The target was a bacterial DUF493 domain-containing protein, or possibly one domain of it. Its binding site combined a helical surface of nonpolar and basic side chains with nearby strand residues and both ends of the chain.

Target sequence: MSDDLLLRLKEKLDEHHSFPCPYTFKFIVPLAKFAEMVELLKGFKFTTRESRTGKYISFTAELHMESSERVISIYRAAASIEGLIAL

The binder was a nanobody (VHH) with the starting sequence: EVQLVESGGGLVQPGGSLRLSCAASGFDFSNSWMSWVRQAPGKGLEWVATIEGRYDTTDYVDSVKGRFTISRDNAKKSLYLQMNSLRAEDTAVYYCARGYNYRRPIAYRGQGTLVTVSS

Computed backbone of the complex, before any changes:
Amino acid sequence: MSDDLLLRLKEKLDEHHSFPCPYTFKFIVPLAKFAEMVELLKGFKFTTRESRTGKYISFTAELHMESSERVISIYRAAASIEGLIAL
Amino acid sequence: EVQLVESGGGLVQPGGSLRLSCAASGFDFSNSWMSWVRQAPGKGLEWVATIEGRYDTTDYVDSVKGRFTISRDNAKKSLYLQMNSLRAEDTAVYYCARGYNYRRPIAYRGQGTLVTVSS
Repeated sequence: MSDDLLLRLKEKLDEHHSFPCPYTFKFIVPLAKFAEMVELLKGFKFTTRESRTGKYISFTAELHMESSERVISIYRAAASIEGLIAL
Repeated sequence: EVQLVESGGGLVQPGGSLRLSCAASGFDFSNSWMSWVRQAPGKGLEWVATIEGRYDTTDYVDSVKGRFTISRDNAKKSLYLQMNSLRAEDTAVYYCARGYNYRRPIAYRGQGTLVTVSS
């Protein structure tokens, strides 16, 4: 996930939202990365759904975000998890 | 069940244009990150472009910047790739994919559509 894309996303977030506001993240990770994803979302409410084959877990988290910078920081941290797909 | 069906590929001369389409079903298309990836003959999969799910923020691999445009129509649940100024090295099978995984393309992709750029 490029820094240029994230900077342009941050600009759109600042244009269209008054923070703090709710923001919904959806991620899919390999089962082996479940604990890493849980740690990334530590302290936030989320739901999970296991794939039909059991190889992947989807995470849905609606977070109360204090700023666009916080939204971007979560995307940047998520990108470090091998095999993660942002939805 | 996630389904993605690509179309619009064909034979085109260098410098020409094509528009690829992808019909999507089985998921919340309007809020999903969507990508195009391609596979040239004898090569691995290469990420081409992504459109972000909330504000349609886009990103492209350097080799196609300024020539390709990713877009979508949420009402039609369709993803598009407008390809202009095509070059021989753009010859590949092009796949529509759900999500953005910049390191590895992607568990959710269609069957692909072949683009051949040749004199």

Numbering is sequential along each chain and follows no antibody scheme. However plausible they seem, all structures and binding effects described here were computed, not measured. At each step, a script made replacements in the baseline, the best design so far.

## Step 1: W33M + R54S

W33M + R54S greatly reduced predicted binding. In the binder's CDR1, W33 had rested against target M1, L5, Y75, A86 and L87, while R54 in CDR2 had hydrogen-bonded to target H17 and leaned on Y23. The variant could not be placed reliably, and the effects of the two replacements could not be separated.

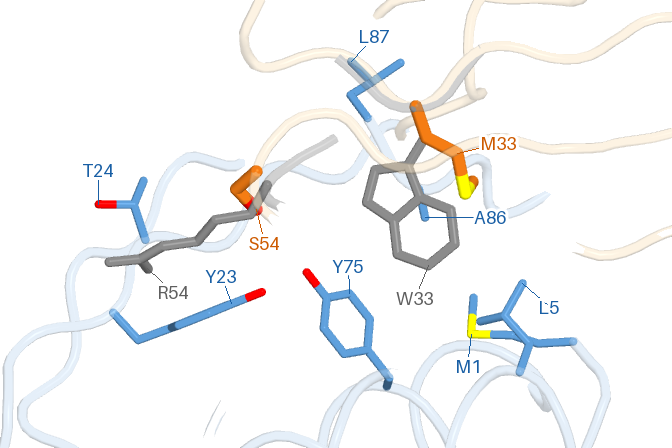
W33M + R54S overlaid on the baseline pose near target M1, L5, Y23 and Y75, with old side chains gray, new ones orange and target residues blue. Only one of the repeated predictions is pictured each time, with dashes for its possible hydrogen bonds; the discussion ignores those that don't recur across predictions.

## Step 2: W33Q + T58D

Predicted binding was also sharply reduced by W33Q + T58D, and no dependable pose emerged. Glutamine put a smaller, polar group in place of the broad indole ring. Binder T58 in CDR2 had hydrogen-bonded to target R8 through its backbone, which aspartate could in principle also do, so the lost ring was the likelier, though unproven, cause.

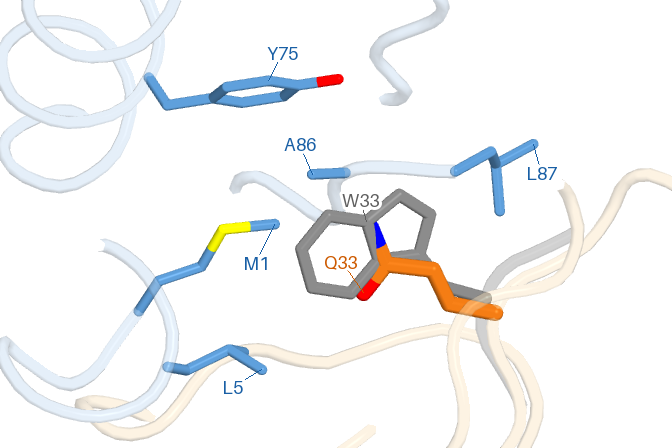
W33Q beside target M1, L5, Y75, A86 and L87.

## Step 3: E52M

E52M left predicted binding essentially unchanged and was not kept. Both glutamate and methionine at this CDR2 position lay against target L9, suggesting that the contact did not depend on charge.

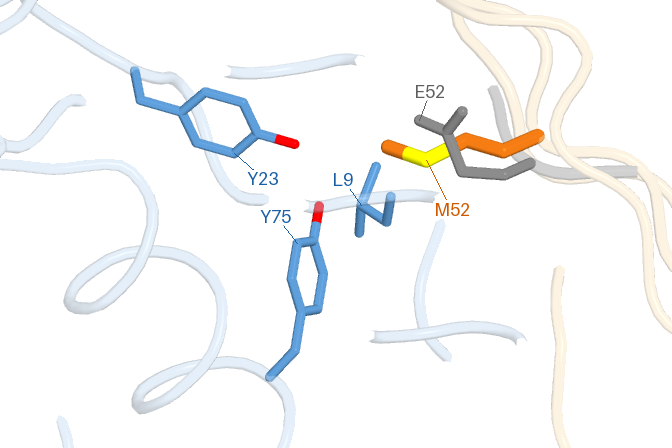
E52M beside target L9, Y23 and Y75.

## Step 4: Y55N + Y100L

With Y55N + Y100L, predicted binding was greatly reduced. Binder Y55 in CDR2 had contacted target L9, K12, L13 and H16, and had both touched and hydrogen-bonded to H17. Binder Y100 in CDR3 had covered target M1 and shared a backbone hydrogen bond with A86. The new pose was uncertain, and either missing ring could have been responsible.

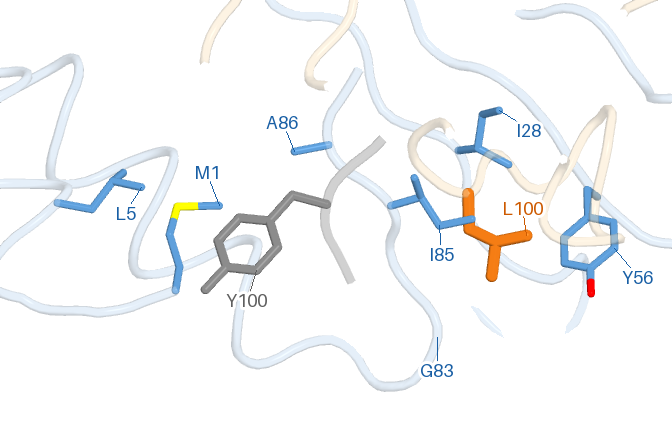
Y100L overlaid on the baseline pose near target M1, L5, I85 and A86.

## Step 5: Y55N

Y55N alone severely reduced predicted binding, again leaving no reliable pose. Asparagine can form hydrogen bonds but was probably too short and polar to cover the target surface between L9 and H17. This replacement was enough to account for step 4, leaving the effect of Y100L unknown.

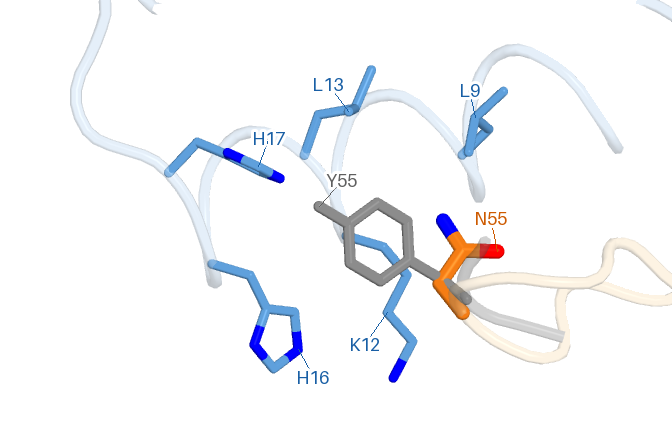
Y55N overlaid on the baseline pose near target L9, K12, L13, H16 and H17.

## Step 6: R54L + Y102T

Predicted binding was about the same after R54L + Y102T, and the baseline stayed. Binder L54 kept the contact with target Y23 but could not hydrogen-bond to H17, while T102 in CDR3 lost the tyrosine's contact with target M1. Both interactions appeared dispensable.

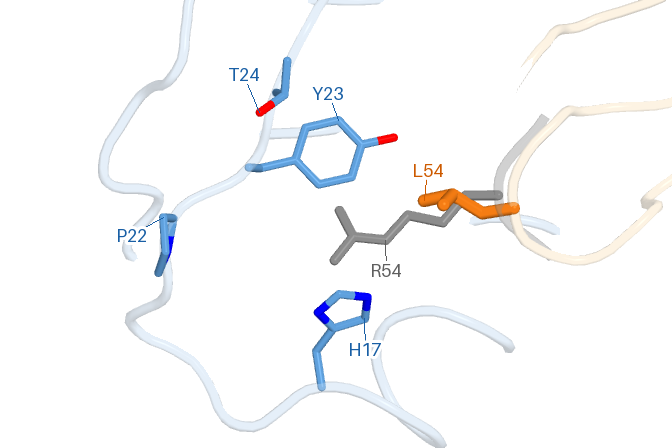
R54L beside target H17, P22, Y23 and T24.

## Step 7: Y55S + T58K

Y55S + T58K produced a large reduction in predicted binding, with no trustworthy placement. Serine removed the ring that had lain along the target helix, and lysine added a positive charge where the binder backbone had met target R8. Step 5 pointed to the missing ring, although repulsion may have contributed.

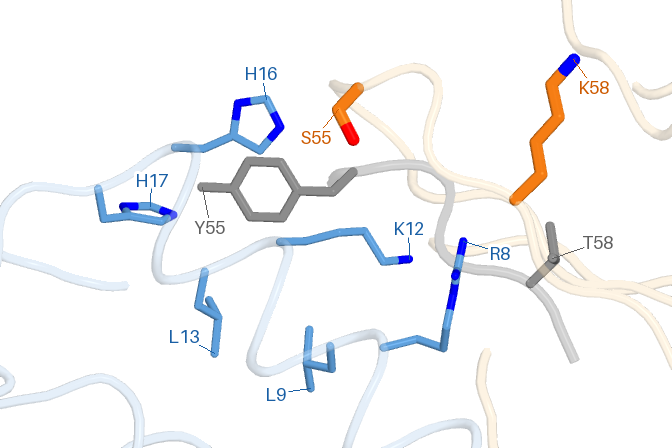
Y55S + T58K beside target R8, L9, K12, L13, H16 and H17.

## Step 8: W33M

On its own, W33M reduced predicted binding, though less severely than the pair in step 1. The pose was unresolved. Methionine is hydrophobic, but its slender chain probably could not span target M1, L5, Y75, A86 and L87 as tryptophan had.

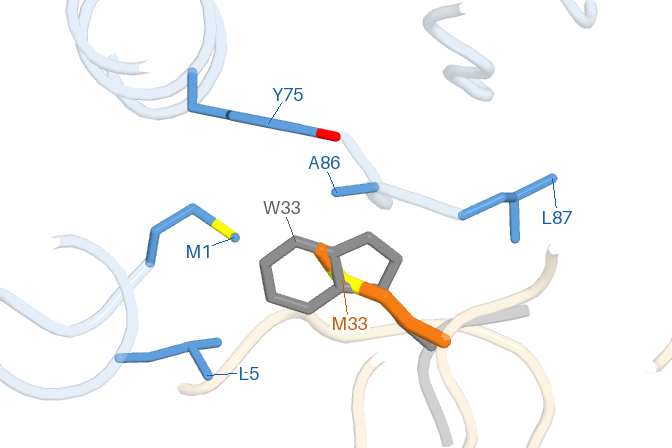
W33M beside target M1, L5, Y75, A86 and L87.

## Step 9: W33V

W33V greatly reduced predicted binding and gave no well-defined complex. Valine is shorter than methionine and fared worse, consistent with this largely nonpolar target patch requiring size and reach as well as hydrophobicity.

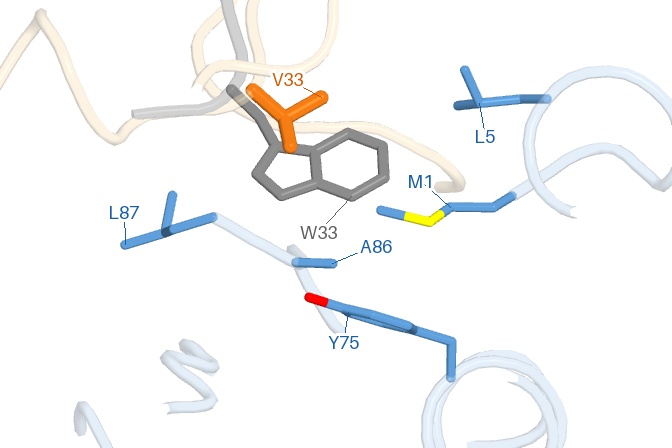
W33V beside target M1, L5, Y75, A86 and L87.

## Step 10: R98S + G99I

R98S + G99I made no appreciable difference to predicted binding and was set aside. The contact between binder R98 and target L87 disappeared, and both new CDR3 residues only grazed target L84. As the pose shifted, binder W33 lost target L87 but gained L9 and a backbone hydrogen bond to A86. Binder T50 reached target L5, whereas binder Y55 lost packing against target L13 and H17. These gains and losses may have cancelled.

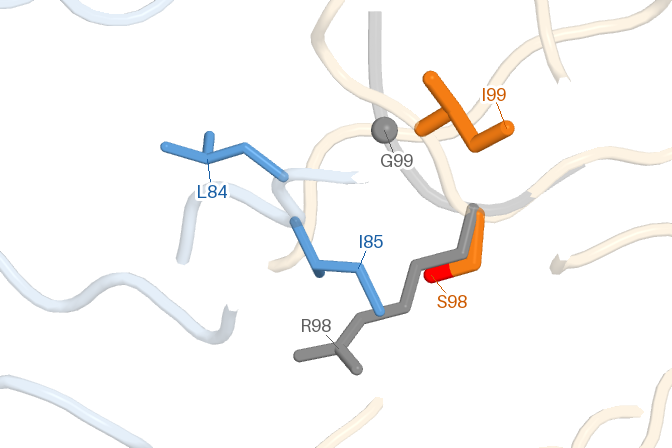
R98S + G99I near target L84 and I85, with the old binder overlaid on the new pose.

## Step 11: W33V + Y100I

Predicted binding was strongly reduced by W33V + Y100I. Both replacements removed rings that had contacted target M1, and the variant could not be positioned with confidence. Because W33V alone had caused a large loss, little could be learned about Y100I.

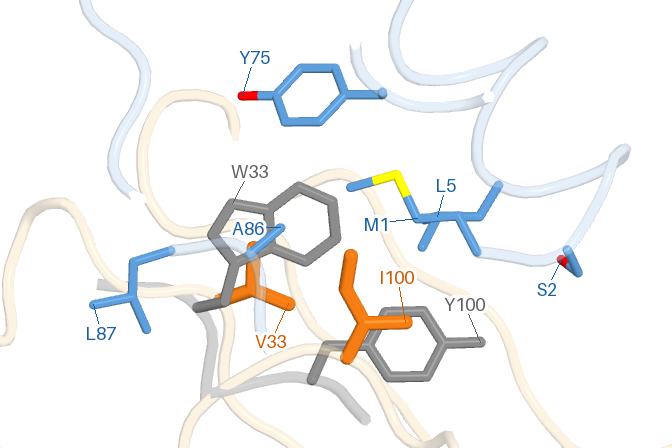
W33V + Y100I beside target M1, S2, L5, Y75, A86 and L87.

## Step 12: T57L + D59E

T57L + D59E improved predicted binding and became the baseline. In CDR2, binder T57 had touched target L5 and R8, whereas leucine lay along R8, L9 and K12, whose aliphatic portions suit a nonpolar partner. Binder E59 retained the contacts with target S2 and L5, added a hydrogen bond to the S2 backbone, and lacked the aspartate's close approach to the negatively charged target D4.

Either replacement could have supplied the benefit, which came despite lost packing of binder E52 on target L9 and binder Y55 on target H17.

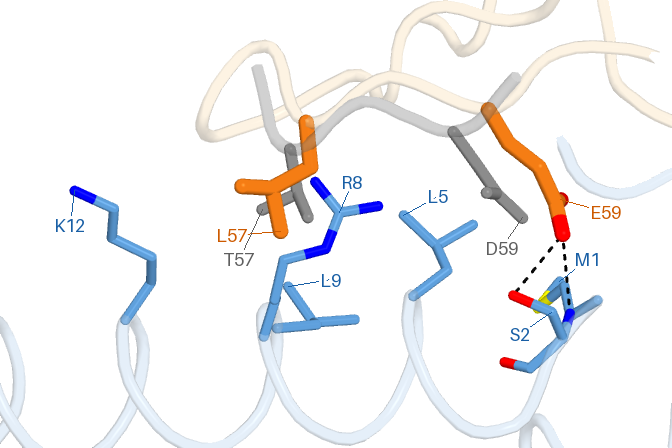
T57L + D59E beside target S2, L5, R8, L9 and K12.

## Step 13: L57V

L57V further improved predicted binding and was carried forward. Valine remained against target R8 and L9 but did not reach K12. Target L9 gained contact with binder W33 and E52 while losing it with binder Y55. The smaller side chain may have let its neighbours settle more favourably around the helix.

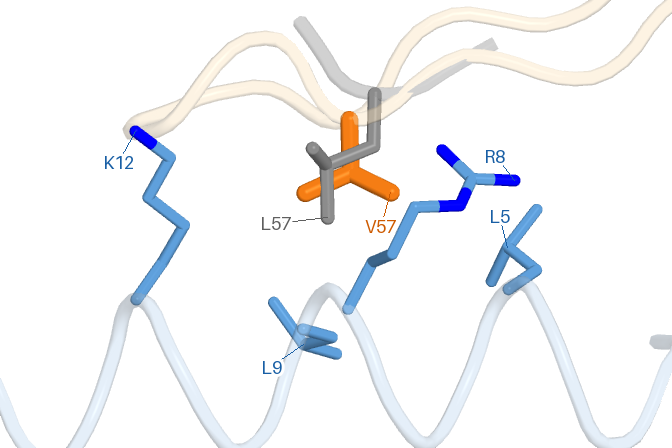
L57V beside target L5, R8, L9 and K12.

## Step 14: W33V + R54Q

W33V + R54Q sharply reduced predicted binding. Binder V33 kept only target L87, giving up M1, L5, L9, Y75 and A86, and binder V57 also lost target L9. Binder position 54 merely brushed the target both before and after. Together with step 9, this implicated the loss of tryptophan.

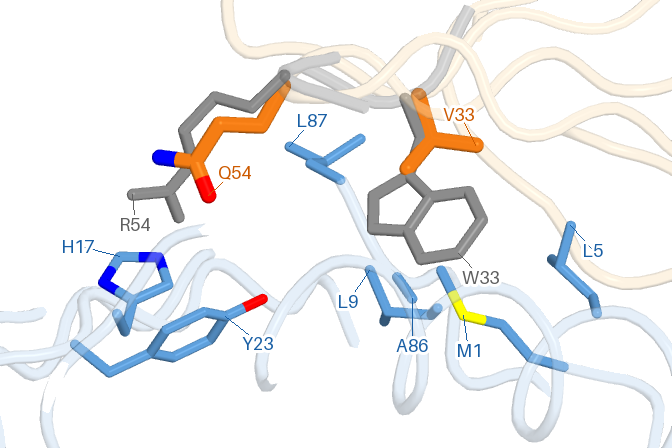
W33V + R54Q beside target M1, L5, L9, H17, Y23 and L87.

## Step 15: N31L + P105E

After N31L + P105E, predicted binding was effectively unchanged, so neither was retained. Binder position 31 in CDR1 skimmed target L87 with either side chain. In CDR3, glutamate made marginal contact with target I85, where proline had made no stable contact. Both positions seemed peripheral.

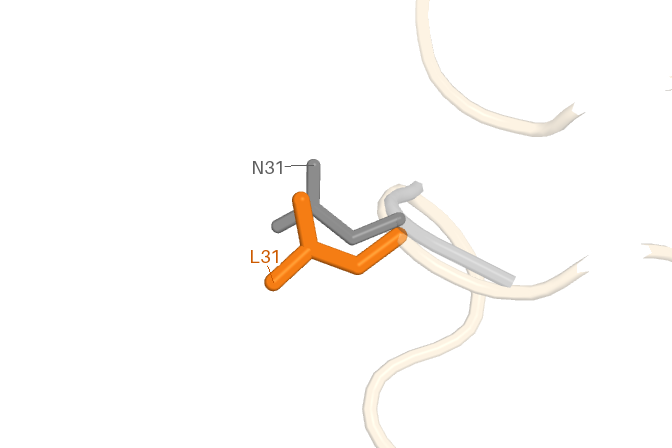
N31L, with no target residue close enough to be drawn.

## Step 16: E52M + R104G

Predicted binding was improved by E52M + R104G, and both entered the baseline. The replaced residues' own contacts did not explain this: binder M52 only grazed target L9, Y23 and Y75, and G104 in CDR3 lost the arginine's faint contact with target G83 and I85.

Elsewhere, binder Y55, V57 and Y108 gained packing against target L9, K12 and L87, respectively, suggesting an indirect improvement in fit. E52M had been neutral in step 3, but on a different baseline, so R104G could not be given sole credit.

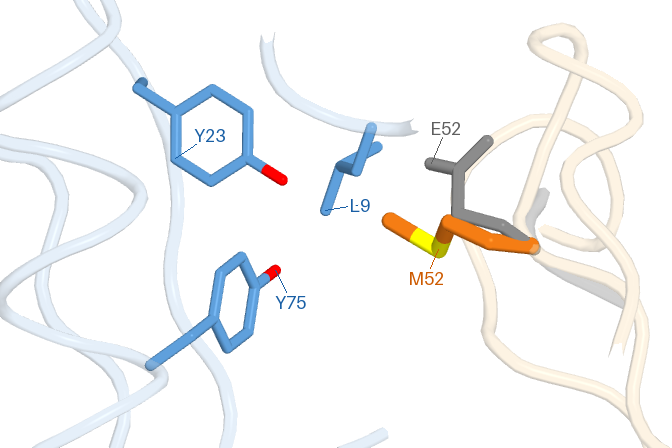
E52M beside target L9, Y23 and Y75.

## Step 17: V57D + Y100F

V57D + Y100F greatly reduced predicted binding. Binder D57 formed salt bridges with target R8 and K12 but lost L9, while binder F100 preserved the contact with target M1 and the backbone bond to A86. Binder W33 lost target Y75 and A86, and binder E59 came near the like charge of target D4. The cost of stripping water from aspartate, together with disturbed packing, may have outweighed the salt bridges, although neither replacement was tested alone.

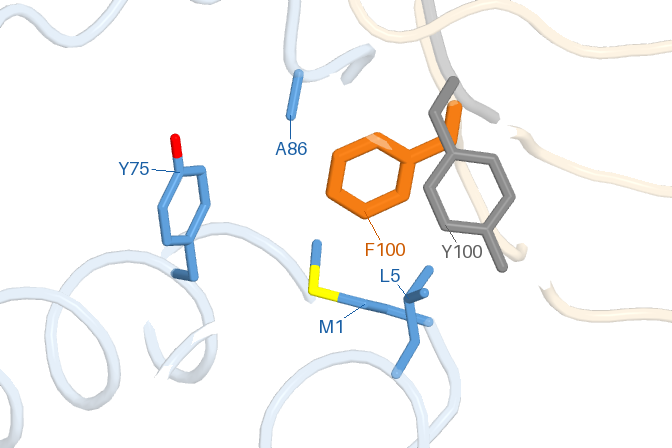
Y100F beside target M1, L5, Y75 and A86.

## Step 18: R54G

R54G left predicted binding virtually unchanged and was not adopted. In this baseline the arginine only brushed target H16 and H17, and glycine made no persistent contact, so there was apparently little to lose.

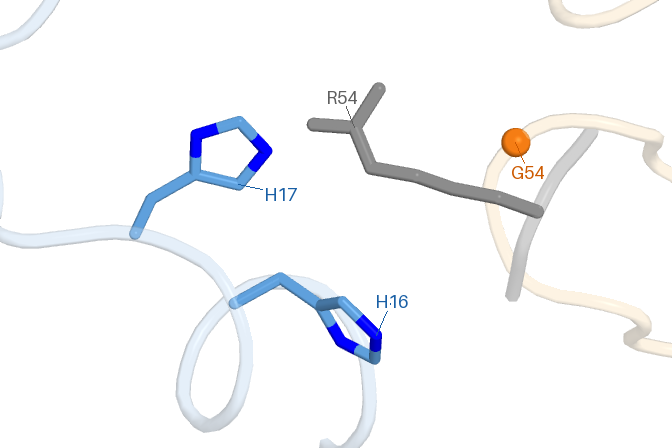
R54G beside target H16 and H17.

## Final design

The best design, from step 16, carried E52M + T57V + D59E + R104G. Its predicted binding was greatly improved over the start, and its interface was modelled with confidence.

Final sequence: EVQLVESGGGLVQPGGSLRLSCAASGFDFSNSWMSWVRQAPGKGLEWVATIMGRYDVTEYVDSVKGRFTISRDNAKKSLYLQMNSLRAEDTAVYYCARGYNYRGPIAYRGQGTLVTVSS

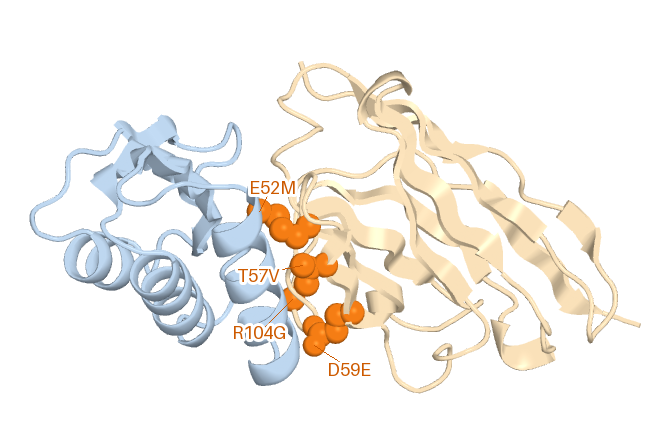
The final complex, with the target pale blue, the binder pale orange and side chains differing from the start as orange spheres.

The predictions favoured two large aromatic anchors on the binder. W33 bridged target M1, L5, L9, Y75, A86 and L87, while Y55 covered target L9, K12, L13 and H16 and hydrogen-bonded to H17. They also favoured a compact nonpolar residue at binder position 57, against target R8, L9 and K12, where valine surpassed leucine. Binder E59, hydrogen-bonded to target S2, appeared only in a paired improvement, as did binder M52 and G104.

Hydrogen bonds involving backbone atoms linked binder T58, Y100 and N101 to target R8, A86 and L84, respectively, and binder R98 and Y108 rested on target L87. Binder positions 31, 54, 98, 99, 102 and 105 tolerated the replacements tried. The predictions argued against smaller, nonaromatic side chains at binder positions 33 and 55 and, less conclusively, against trading nonpolar packing at position 57 for salt bridges.